The site on this HNH nuclease domain-containing protein posed a problem of mixed chemistry. Aromatic and aliphatic side chains lay between a cluster of basic residues and an acidic loop, so a binder had to cover nonpolar surface while accommodating charges of both signs.

The target sequence was: MEIWRVVTSNNNYLVSNLGKIRHKKKKKALVPVYDKDGYQTVKLYRNGKYKTVKVHRIVAFEFCKGYDETKEVDHINRIRNDNRAVNLQWLTHAQNNARKAEHGK

The starting binder, a nanobody of 118 residues, was: QVQLQESGGGLVQAGGSLRLSCAASGSIDNILGAGWYRQAPGKEREFVAAIPSYGSTNYADSVKGRFTISRDNAKNTVYLQMNSLKPEDTAVYYCAVRVSIDDPRSYWGQGTQVTVSS

This is the structural model for those sequences.
């Protein structure tokens, strides 16, 4: 079931647990653009400026448990454009490195 | 350009309480998440507690039920209420914050000493 929350860093936008971003007042979702590494990004407007933001960071901050300031967002199935909240987790740099070693083995 | 000011540390007897504060100032969109970390002499820095913008707070097992993290968004301030203090809680306590969704960095305070005597 799709759940929508206000984006804490920019309250003009909503984010869903399925990785969709929508302007609060408009009916259509923002169309993400891929960066050079295959991550989805959107441009969010605030204070007269647009800032490019990775979709997975927005989803993780609003929906994923286990956050702390030493952790990064990891795609559990390793598919970088699969930004559903259930596919995202907060991991330390050491935990991310251990996952990379497992995958390479 | 984010400055953190920690306060509230000090010397306290075992079983006592302290409340730590961390005030953030500078170029801040919103505090997206904040946390407390500690480092005892001869040990690595360890996680204590974190409070994201939404969702559940996180605590290290060693402090669950004794420590409570909270925040006051109007003041850009994060708190750690420390109850039932033990000598093993003795450490320098650091706050950390993330302040912008497009900035992956965490900003760290200089630390405040907490000493728990028996």
């Amino acid at each position: 079931m799709e759940i929508w929350r206000v984006v804490t860093s920019n309250n003009n936008y909503l984010v869903s647990n399925l990785g969709k971003i929508r302007h609060k007042k408009k009916k259509k979702a923002l169309v993400p653009v891929y960066d050079k590494d295959g991550y989805q990004t959107v441009k969010l407007y605030r204070n007269g400026k647009y800032k490019t933001v990775k979709v997975h960071r927005i989803v993780a901050f609003e929906f994923c448990k286990g956050y702390d300031e030493t952790k990064e967002v990891d795609h559990i199935n390793r598919i970088r454009n699969d930004n559903r909240a259930v596919n995202l987790q907060w991991l330390t740099h050491a935990q991310n490195n251990a996952r990379k070693a497992e995958h390479g083995k | 350009q984010v400055q953190l000011q920690e306060s509230g540390g000090g010397l306290v007897q075992a079983g006592g309480s302290l409340r730590l504060s961390c005030a953030a100032s500078g170029s801040i969109d919103n505090i997206l998440g904040a946390g407390w970390y500690r480092q005892a002499p001869g040990k690595e820095r360890e996680f204590v507690a974190a409070i994201p913008s939404y969702g559940s707070t996180n605590y290290a097992d060693s402090v669950k039920g004794r420590f409570t993290i909270s925040r006051d968004n109007a003041k850009n301030t994060v708190y750690l209420q420390m109850n039932s203090l033990k000598p093993e809680d003795t450490a320098v306590y650091y706050c950390a914050v993330r302040v912008s969704i497009d900035d992956p960095r965490s900003y760290w305070g200089q630390g405040t000493q907490v000493t728990v005597s028996s």

Residues were numbered sequentially along each chain, without an antibody numbering scheme. All structures were computed, and every effect was inferred by comparing modelled complexes, with nothing measured. A script chose the mutations and applied each set to the running best, initially the starting design.

The first variant carried leucine in place of Gly35, aspartate in place of Ala50 and phenylalanine in place of Ile101. Gly35 had made a backbone hydrogen bond to the target's Glu69, Ala50 had rested on its Asp68, and Ile101 in CDR3 had lain among its Ser9, Val53, Arg57, Ile58 and Phe61. One would expect this variant to bind far more weakly than the running best. No reliable pose emerged. Added bulk or an acid facing the target's Asp68 could have been responsible, but the mutations were not separated.

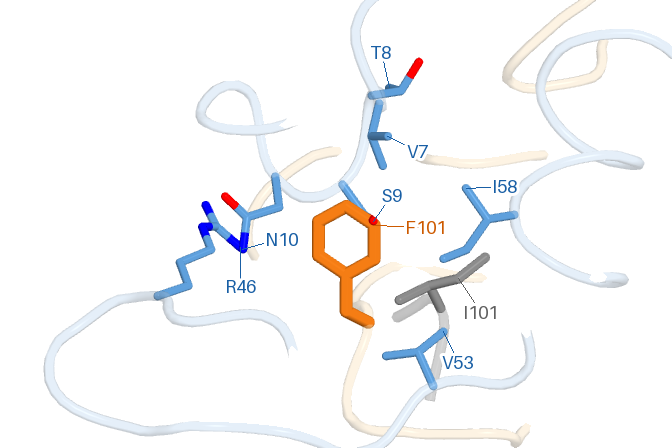
Phenylalanine in place of Ile101, overlaid on the earlier pose near the target's Ser9, Val53 and Ile58, with the old side chain gray, the new one orange and target residues blue. The close-ups each come from a single predicted structure, whose polar contacts are dashed; only those that persist from model to model count as bonds in the text.

The next variant combined leucine in place of Gly35, isoleucine in place of Val97 and threonine in place of Ser106. All three original residues had met the target's Glu69, Gly35 and Ser106 through hydrogen bonds and Val97 only marginally. Predicted binding suffered greatly, and the nanobody could not be placed with confidence. Each mutation enlarged a side chain, so crowding around that glutamate was plausible.

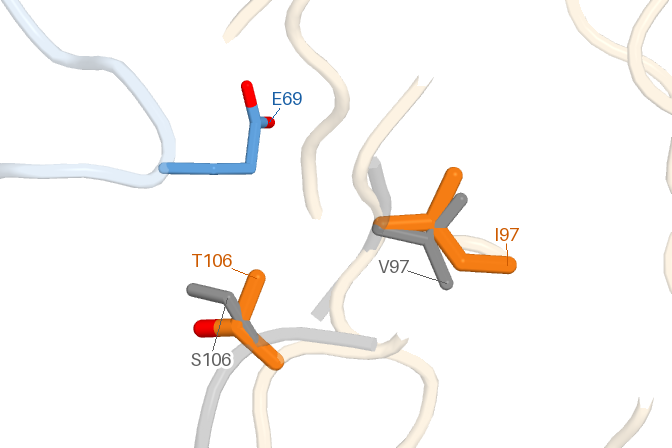
Threonine in place of Ser106 and isoleucine in place of Val97, overlaid on the earlier pose beside the target's Glu69.

Arginine in place of Ser106 was then tested alone, replacing a CDR3 residue that had lain against the target's Glu69 and hydrogen-bonded to its backbone. The computed effect was a severe impairment, with no dependable pose. Although its charge complemented the acidic loop, arginine may have been too long for a position so close to the target's main chain.

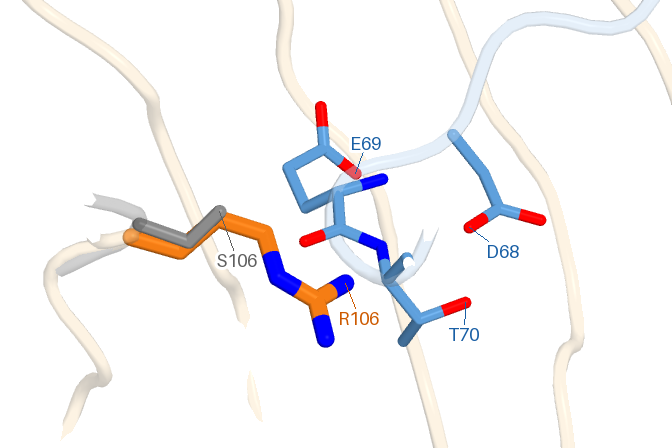
Arginine in place of Ser106, overlaid on the earlier pose by the target's Asp68, Glu69 and Thr70.

Isoleucine in place of Pro52 altered a CDR2 residue that had touched only the target's Tyr67. Applied to the running best, this mutation was predicted to favor binding, and it was carried forward. Ile52 reached the target's Phe61 and Trp90 as well as Tyr67, and the neighboring Ser53 gained a hydrogen bond to the backbone of that phenylalanine. The branched hydrocarbon probably covered the aromatic patch more fully than the compact proline ring had.

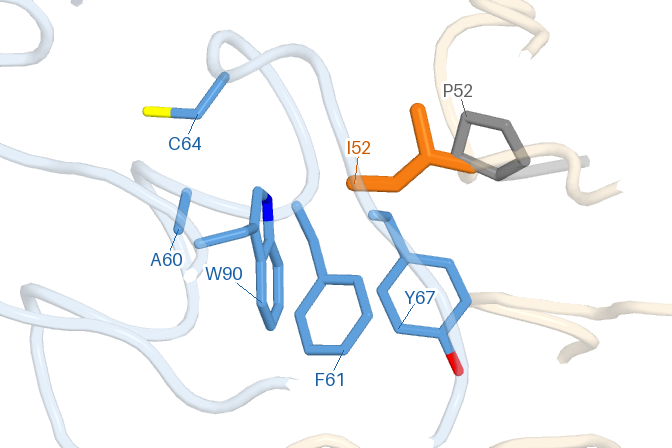
Isoleucine in place of Pro52, with the target's Phe61, Tyr67 and Trp90.

Aspartate in place of Ser100 put a charge where serine had only grazed the target's Arg57. This variant would be expected to bind much more weakly than the running best. Asp100 formed a salt bridge with the target's Lys51, while the binder's Asp29 lost its contact with Ser9 and its backbone hydrogen bond to Arg46. Because the binder's Asp29 and Asp102 had already paired with that lysine, a third carboxylate may have concentrated too much negative charge there.

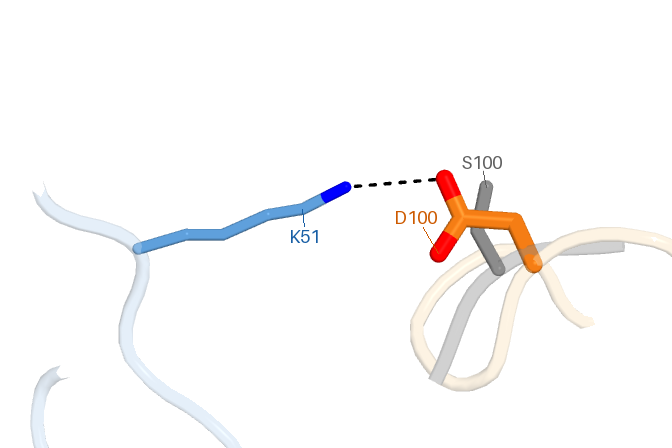
Aspartate in place of Ser100, with the target's Lys51.

Methionine in place of Leu32 changed a CDR1 residue seated against the target's Thr8, Ser9 and Phe61. Binding was predicted to suffer. Methionine kept the same partners, but the binder's Asp29 again lost its hold on the target's Ser9 and its hydrogen bond to Arg46, while Ser53 and Tyr54 gained hydrogen bonds. These mixed changes did not clearly explain the result, though leucine's branched shape may have fitted better.

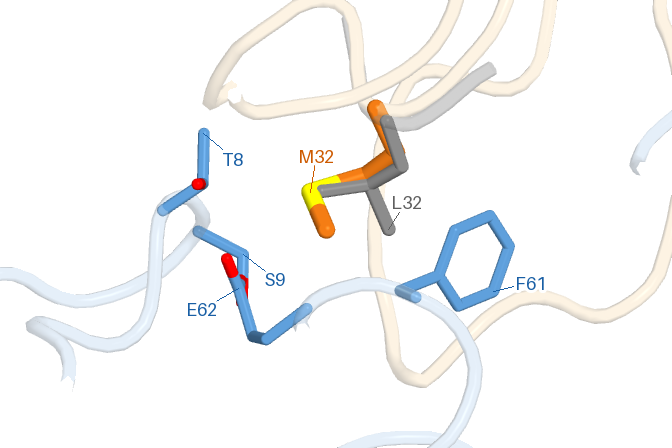
Methionine in place of Leu32, with the target's Thr8, Ser9 and Phe61.

Threonine in place of Asn30, valine in place of Ala34 and arginine in place of Tyr54 were introduced together. Asn30 had hydrogen-bonded to the backbone of the target's Thr8, and Ala34 had brushed its Tyr67. Tyr54 had spread over the target's Arg5, Glu62, Phe63 and Cys64 and bonded to the backbone of Lys65. The model indicated a large impairment and gave no trustworthy pose. Loss of the tyrosine's broad contact was one possible cause among the three.

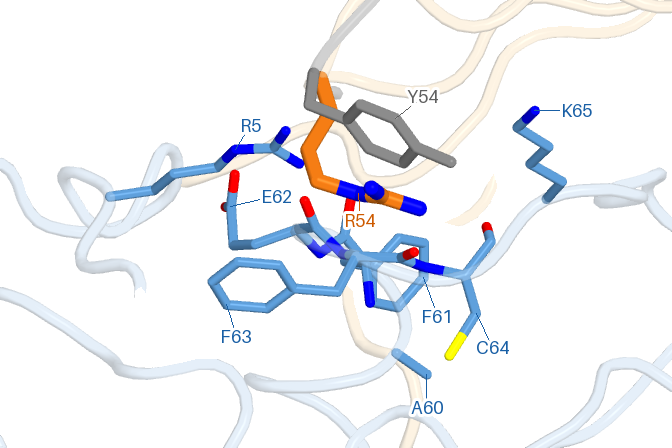
Arginine in place of Tyr54, overlaid on the earlier pose near the target's Arg5 and Glu62 through Lys65.

Valine in place of Tyr54 changed that same broadly engaged CDR2 residue by itself. Applied to the running best, it disfavored binding in the prediction. Valine touched only the target's Glu62, which suggested that the position needed the reach of the ring and its hydroxyl.

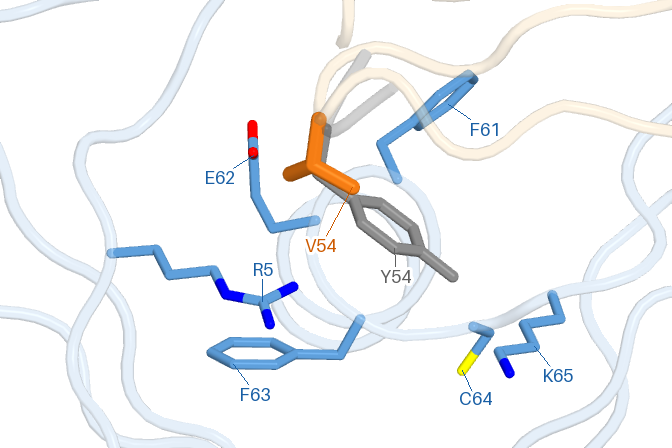
Valine in place of Tyr54, with the target's Arg5, Glu62, Phe63 and Cys64.

Another variant held aspartate in place of Ser56, tryptophan in place of Arg98 and glutamate in place of Ile101. Ser56 had scarcely reached the target's Lys65, whereas Ile101 had occupied the largely nonpolar patch around its Ile58. Arg98, though near the target's Arg57, had contacted Tyr67, bonded to the backbone at Glu69 and Lys71, and paired with Glu72. One would expect far weaker binding than for the running best. The pose was uncertain; burying a carboxylate and dismantling the arginine's polar network were both plausible costs.

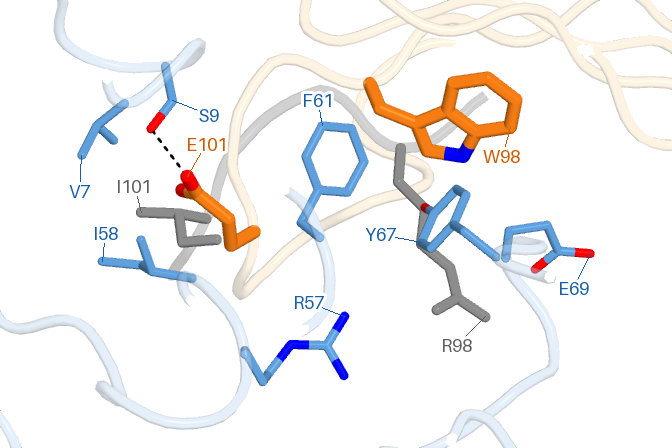
Glutamate in place of Ile101 and tryptophan in place of Arg98, with the target's Arg57, Ile58, Phe61, Tyr67 and Glu69.

Threonine in place of Asn30 and valine in place of Tyr54 were next joined by alanine in place of Pro104. The first two had engaged the target's Thr8 and the stretch around Glu62, respectively, and the proline had lightly touched its Arg57 and Glu72. Modelled binding suffered badly. Thr30 lay against the target's Thr8 and Ser9 without the hydrogen bond, Val54 met only Glu62, and Ala104 skimmed Arg57. The decline exceeded that for valine alone, implying a further cost from one or both companions.

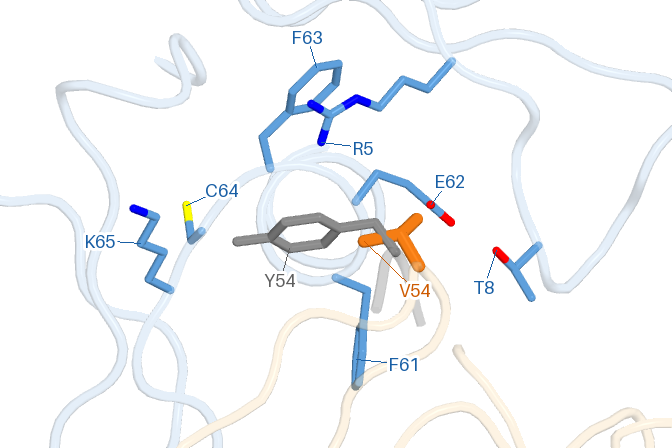
Valine in place of Tyr54, with the target's Arg5, Thr8 and Phe61 through Lys65.

Aspartate in place of Ser53 was combined with valine in place of both Ile101 and Asp102. Ser53 had touched the target's Thr8 and bonded to the backbone of Phe61, Ile101 had covered its Val53 and Ile58, and Asp102 had paired with its Lys51. The prediction was a major impairment, with no credible placement. A new charge, a shortened hydrocarbon and a lost salt bridge could not be told apart as causes.

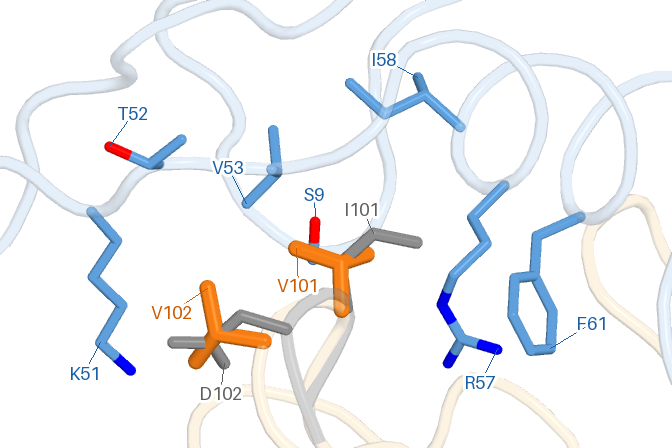
Valine in place of Ile101 and Asp102, overlaid on the earlier pose near the target's Lys51, Val53, Ile58 and Phe61.

Histidine in place of Asn30 exchanged the CDR1 amide that had bonded to the backbone of the target's Thr8. The mutation was computed to disfavor binding. Histidine still touched the threonine but lacked that bond, and the binder's Asp29 and Asn58 each lost a hydrogen bond too. The ring apparently could not reproduce the amide's geometry.

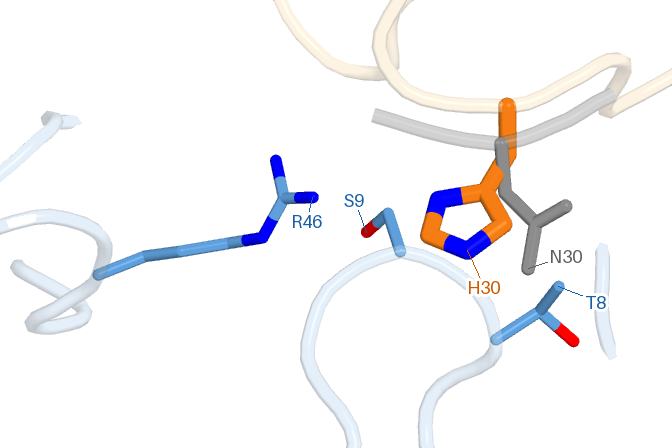
Histidine in place of Asn30, with the target's Thr8, Ser9 and Arg46.

Phenylalanine in place of Asp29, tryptophan in place of Leu32 and alanine in place of Ser56 came as a set. Asp29 had formed salt bridges with the target's Arg46 and Lys51, Leu32 had rested on its Thr8, Ser9 and Phe61, and Ser56 had been marginal at its Lys65. This variant would be expected to bind far less tightly than the running best. No pose was well supported, perhaps because CDR1 lost its charge pairing while taking on two bulky rings.

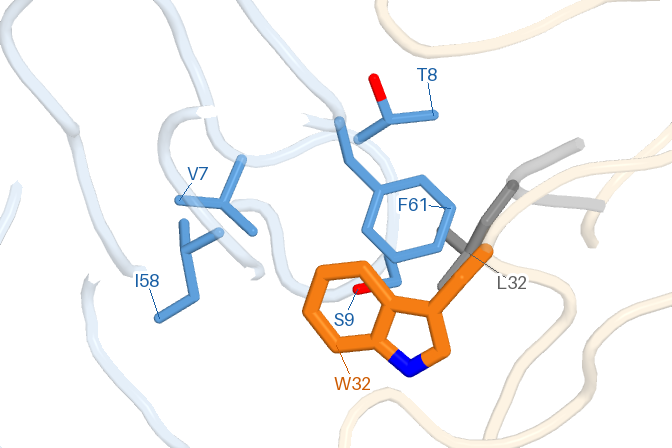
Tryptophan in place of Leu32, with the target's Thr8, Ser9, Ile58 and Phe61.

A further variant had glutamine in place of Asn30, glutamate in place of Tyr54 and proline in place of Asp102. The original residues had engaged the target's Thr8, its surface around Glu62 and its Lys51, respectively. Predicted binding fell sharply, and the arrangement of the complex was unresolved. All three CDRs were altered, so repulsion between the new glutamate and the target's Glu62 was only one candidate explanation.

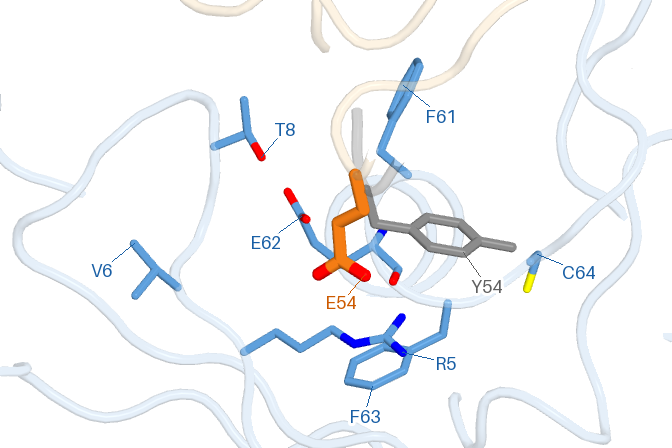
Glutamate in place of Tyr54, overlaid on the earlier pose near the target's Arg5, Glu62 and Phe63.

Tryptophan in place of Asp29, phenylalanine in place of Ala34 and tyrosine in place of Asp102 introduced three aromatic rings. Both aspartates had paired with the target's Lys51, Asp29 also with Arg46, and Ala34 had just reached its Tyr67. The computed outcome was a large impairment without a convincing pose. Leaving the basic cluster with neither acid, or simply adding so much bulk, may have accounted for it.

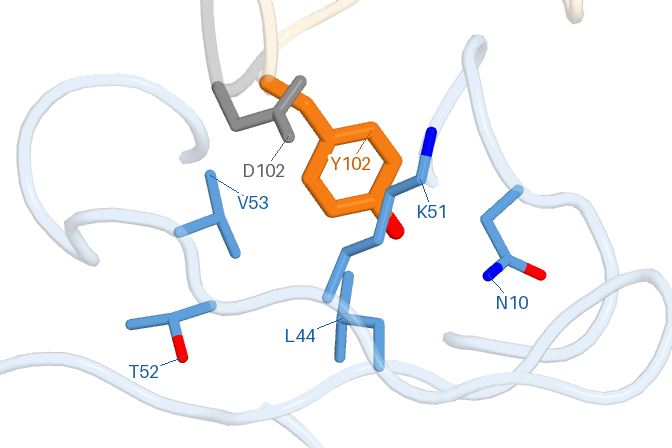
Tyrosine in place of Asp102, with the target's Leu44, Lys51 and Val53.

Aspartate in place of Ser53 was also examined alone, removing the hydroxyl from a residue that had bonded to the backbone of the target's Phe61. Applied to the running best, it strongly disfavored predicted binding and left the pose in doubt. This mutation alone could therefore have explained the result of the earlier set containing it. A carboxylate cannot donate a hydrogen bond to a carbonyl, and it was probably repelled by the target's nearby Glu62.

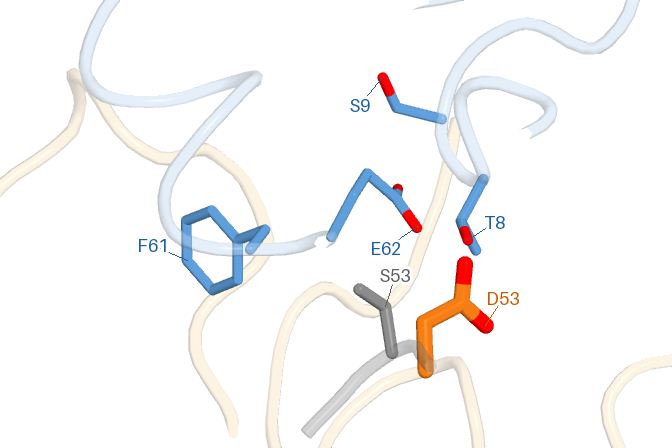
Aspartate in place of Ser53, overlaid on the earlier pose by the target's Thr8, Phe61 and Glu62.

Phenylalanine in place of Leu32 was accompanied by glycine in place of Ser53 and arginine in place of Ser56. Leu32 and Ser53 had both engaged the target's Thr8 and Phe61, while Ser56 had sat at the fringe of its Lys65. One would expect much weaker binding than for the running best. The model settled on no firm pose, and extra bulk, a missing hydroxyl or like charge near the lysine could each have contributed.

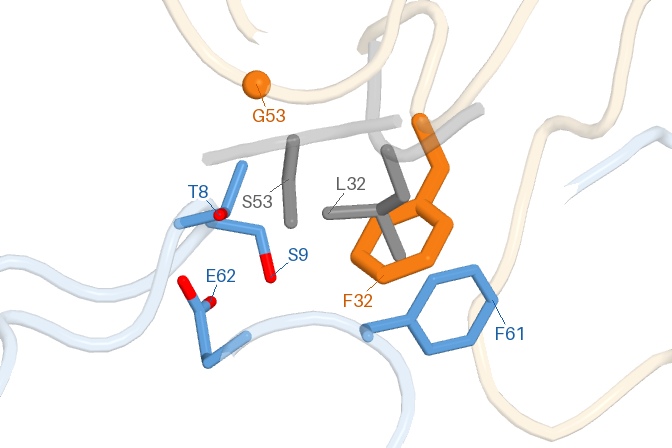
Phenylalanine in place of Leu32 and glycine in place of Ser53, with the target's Thr8, Ser9, Phe61 and Glu62.

Alanine in place of Gly33, aspartate in place of Ser100 and alanine in place of Asp102 were tested together. Gly33 had made slight contact with the target's Phe61 and Tyr67, Ser100 had grazed its Arg57, and Asp102 had paired with its Lys51. Predicted binding improved, and all three mutations were kept. Ala33 settled against both aromatic rings, Asp100 formed a salt bridge with the target's Arg46, and Ala102 rested on its Lys51. Since Asp100 alone had been unfavorable, moving the acid may have suited the site better than adding one, although the new methyl group at position 33 could also have supplied the gain.

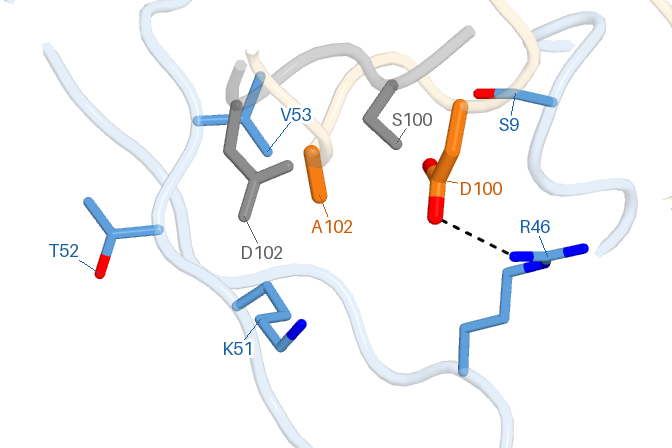
Alanine in place of Asp102 and aspartate in place of Ser100, with the target's Arg46, Lys51 and Val53.

This design, carrying Ala33, Ile52, Asp100 and Ala102, was the best overall. Its modelled interface was confident, and it was predicted to bind far better than the starting nanobody.

Its sequence was: QVQLQESGGGLVQAGGSLRLSCAASGSIDNILAAGWYRQAPGKEREFVAAIISYGSTNYADSVKGRFTISRDNAKNTVYLQMNSLKPEDTAVYYCAVRVDIADPRSYWGQGTQVTVSS

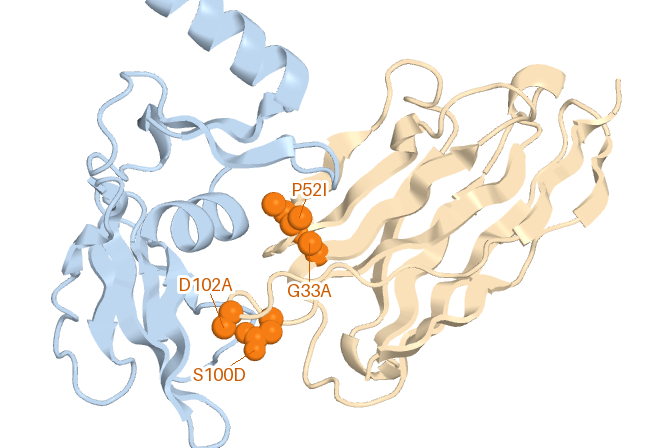
The whole final complex, with the target pale blue, the binder pale orange and side chains differing from the start as orange spheres.

Taken together, the predictions favored small to medium aliphatic side chains over the target's nonpolar center. The binder's Leu32, Ala33 and Ile52 covered Phe61 or Tyr67, and its Ile101 lay against Val53, Ile58 and Phe61, although Ala33 and Ile101 were never varied in isolation. Around this center they favored an amide at binder position 30 for the backbone of Thr8, a small hydroxyl at 53 beside Phe61 and Glu62, and a tyrosine at 54 reaching Arg5. The target's acidic loop was held by the binder's Tyr37, Arg98 and Ser106 at Glu69, with Asn58 bonding to the adjacent backbone.

At the basic cluster, the preferred arrangement had the binder's Asp29 and Asp100 paired with Arg46, and its Ala102 against Lys51. The predictions argued against a third acid there, an acid at binder position 53, a long basic residue at 106, and exchanging Asn30, Leu32 or Tyr54 for histidine, methionine or valine, respectively. Every set that introduced a large aromatic residue also fared poorly, though none isolated that cause.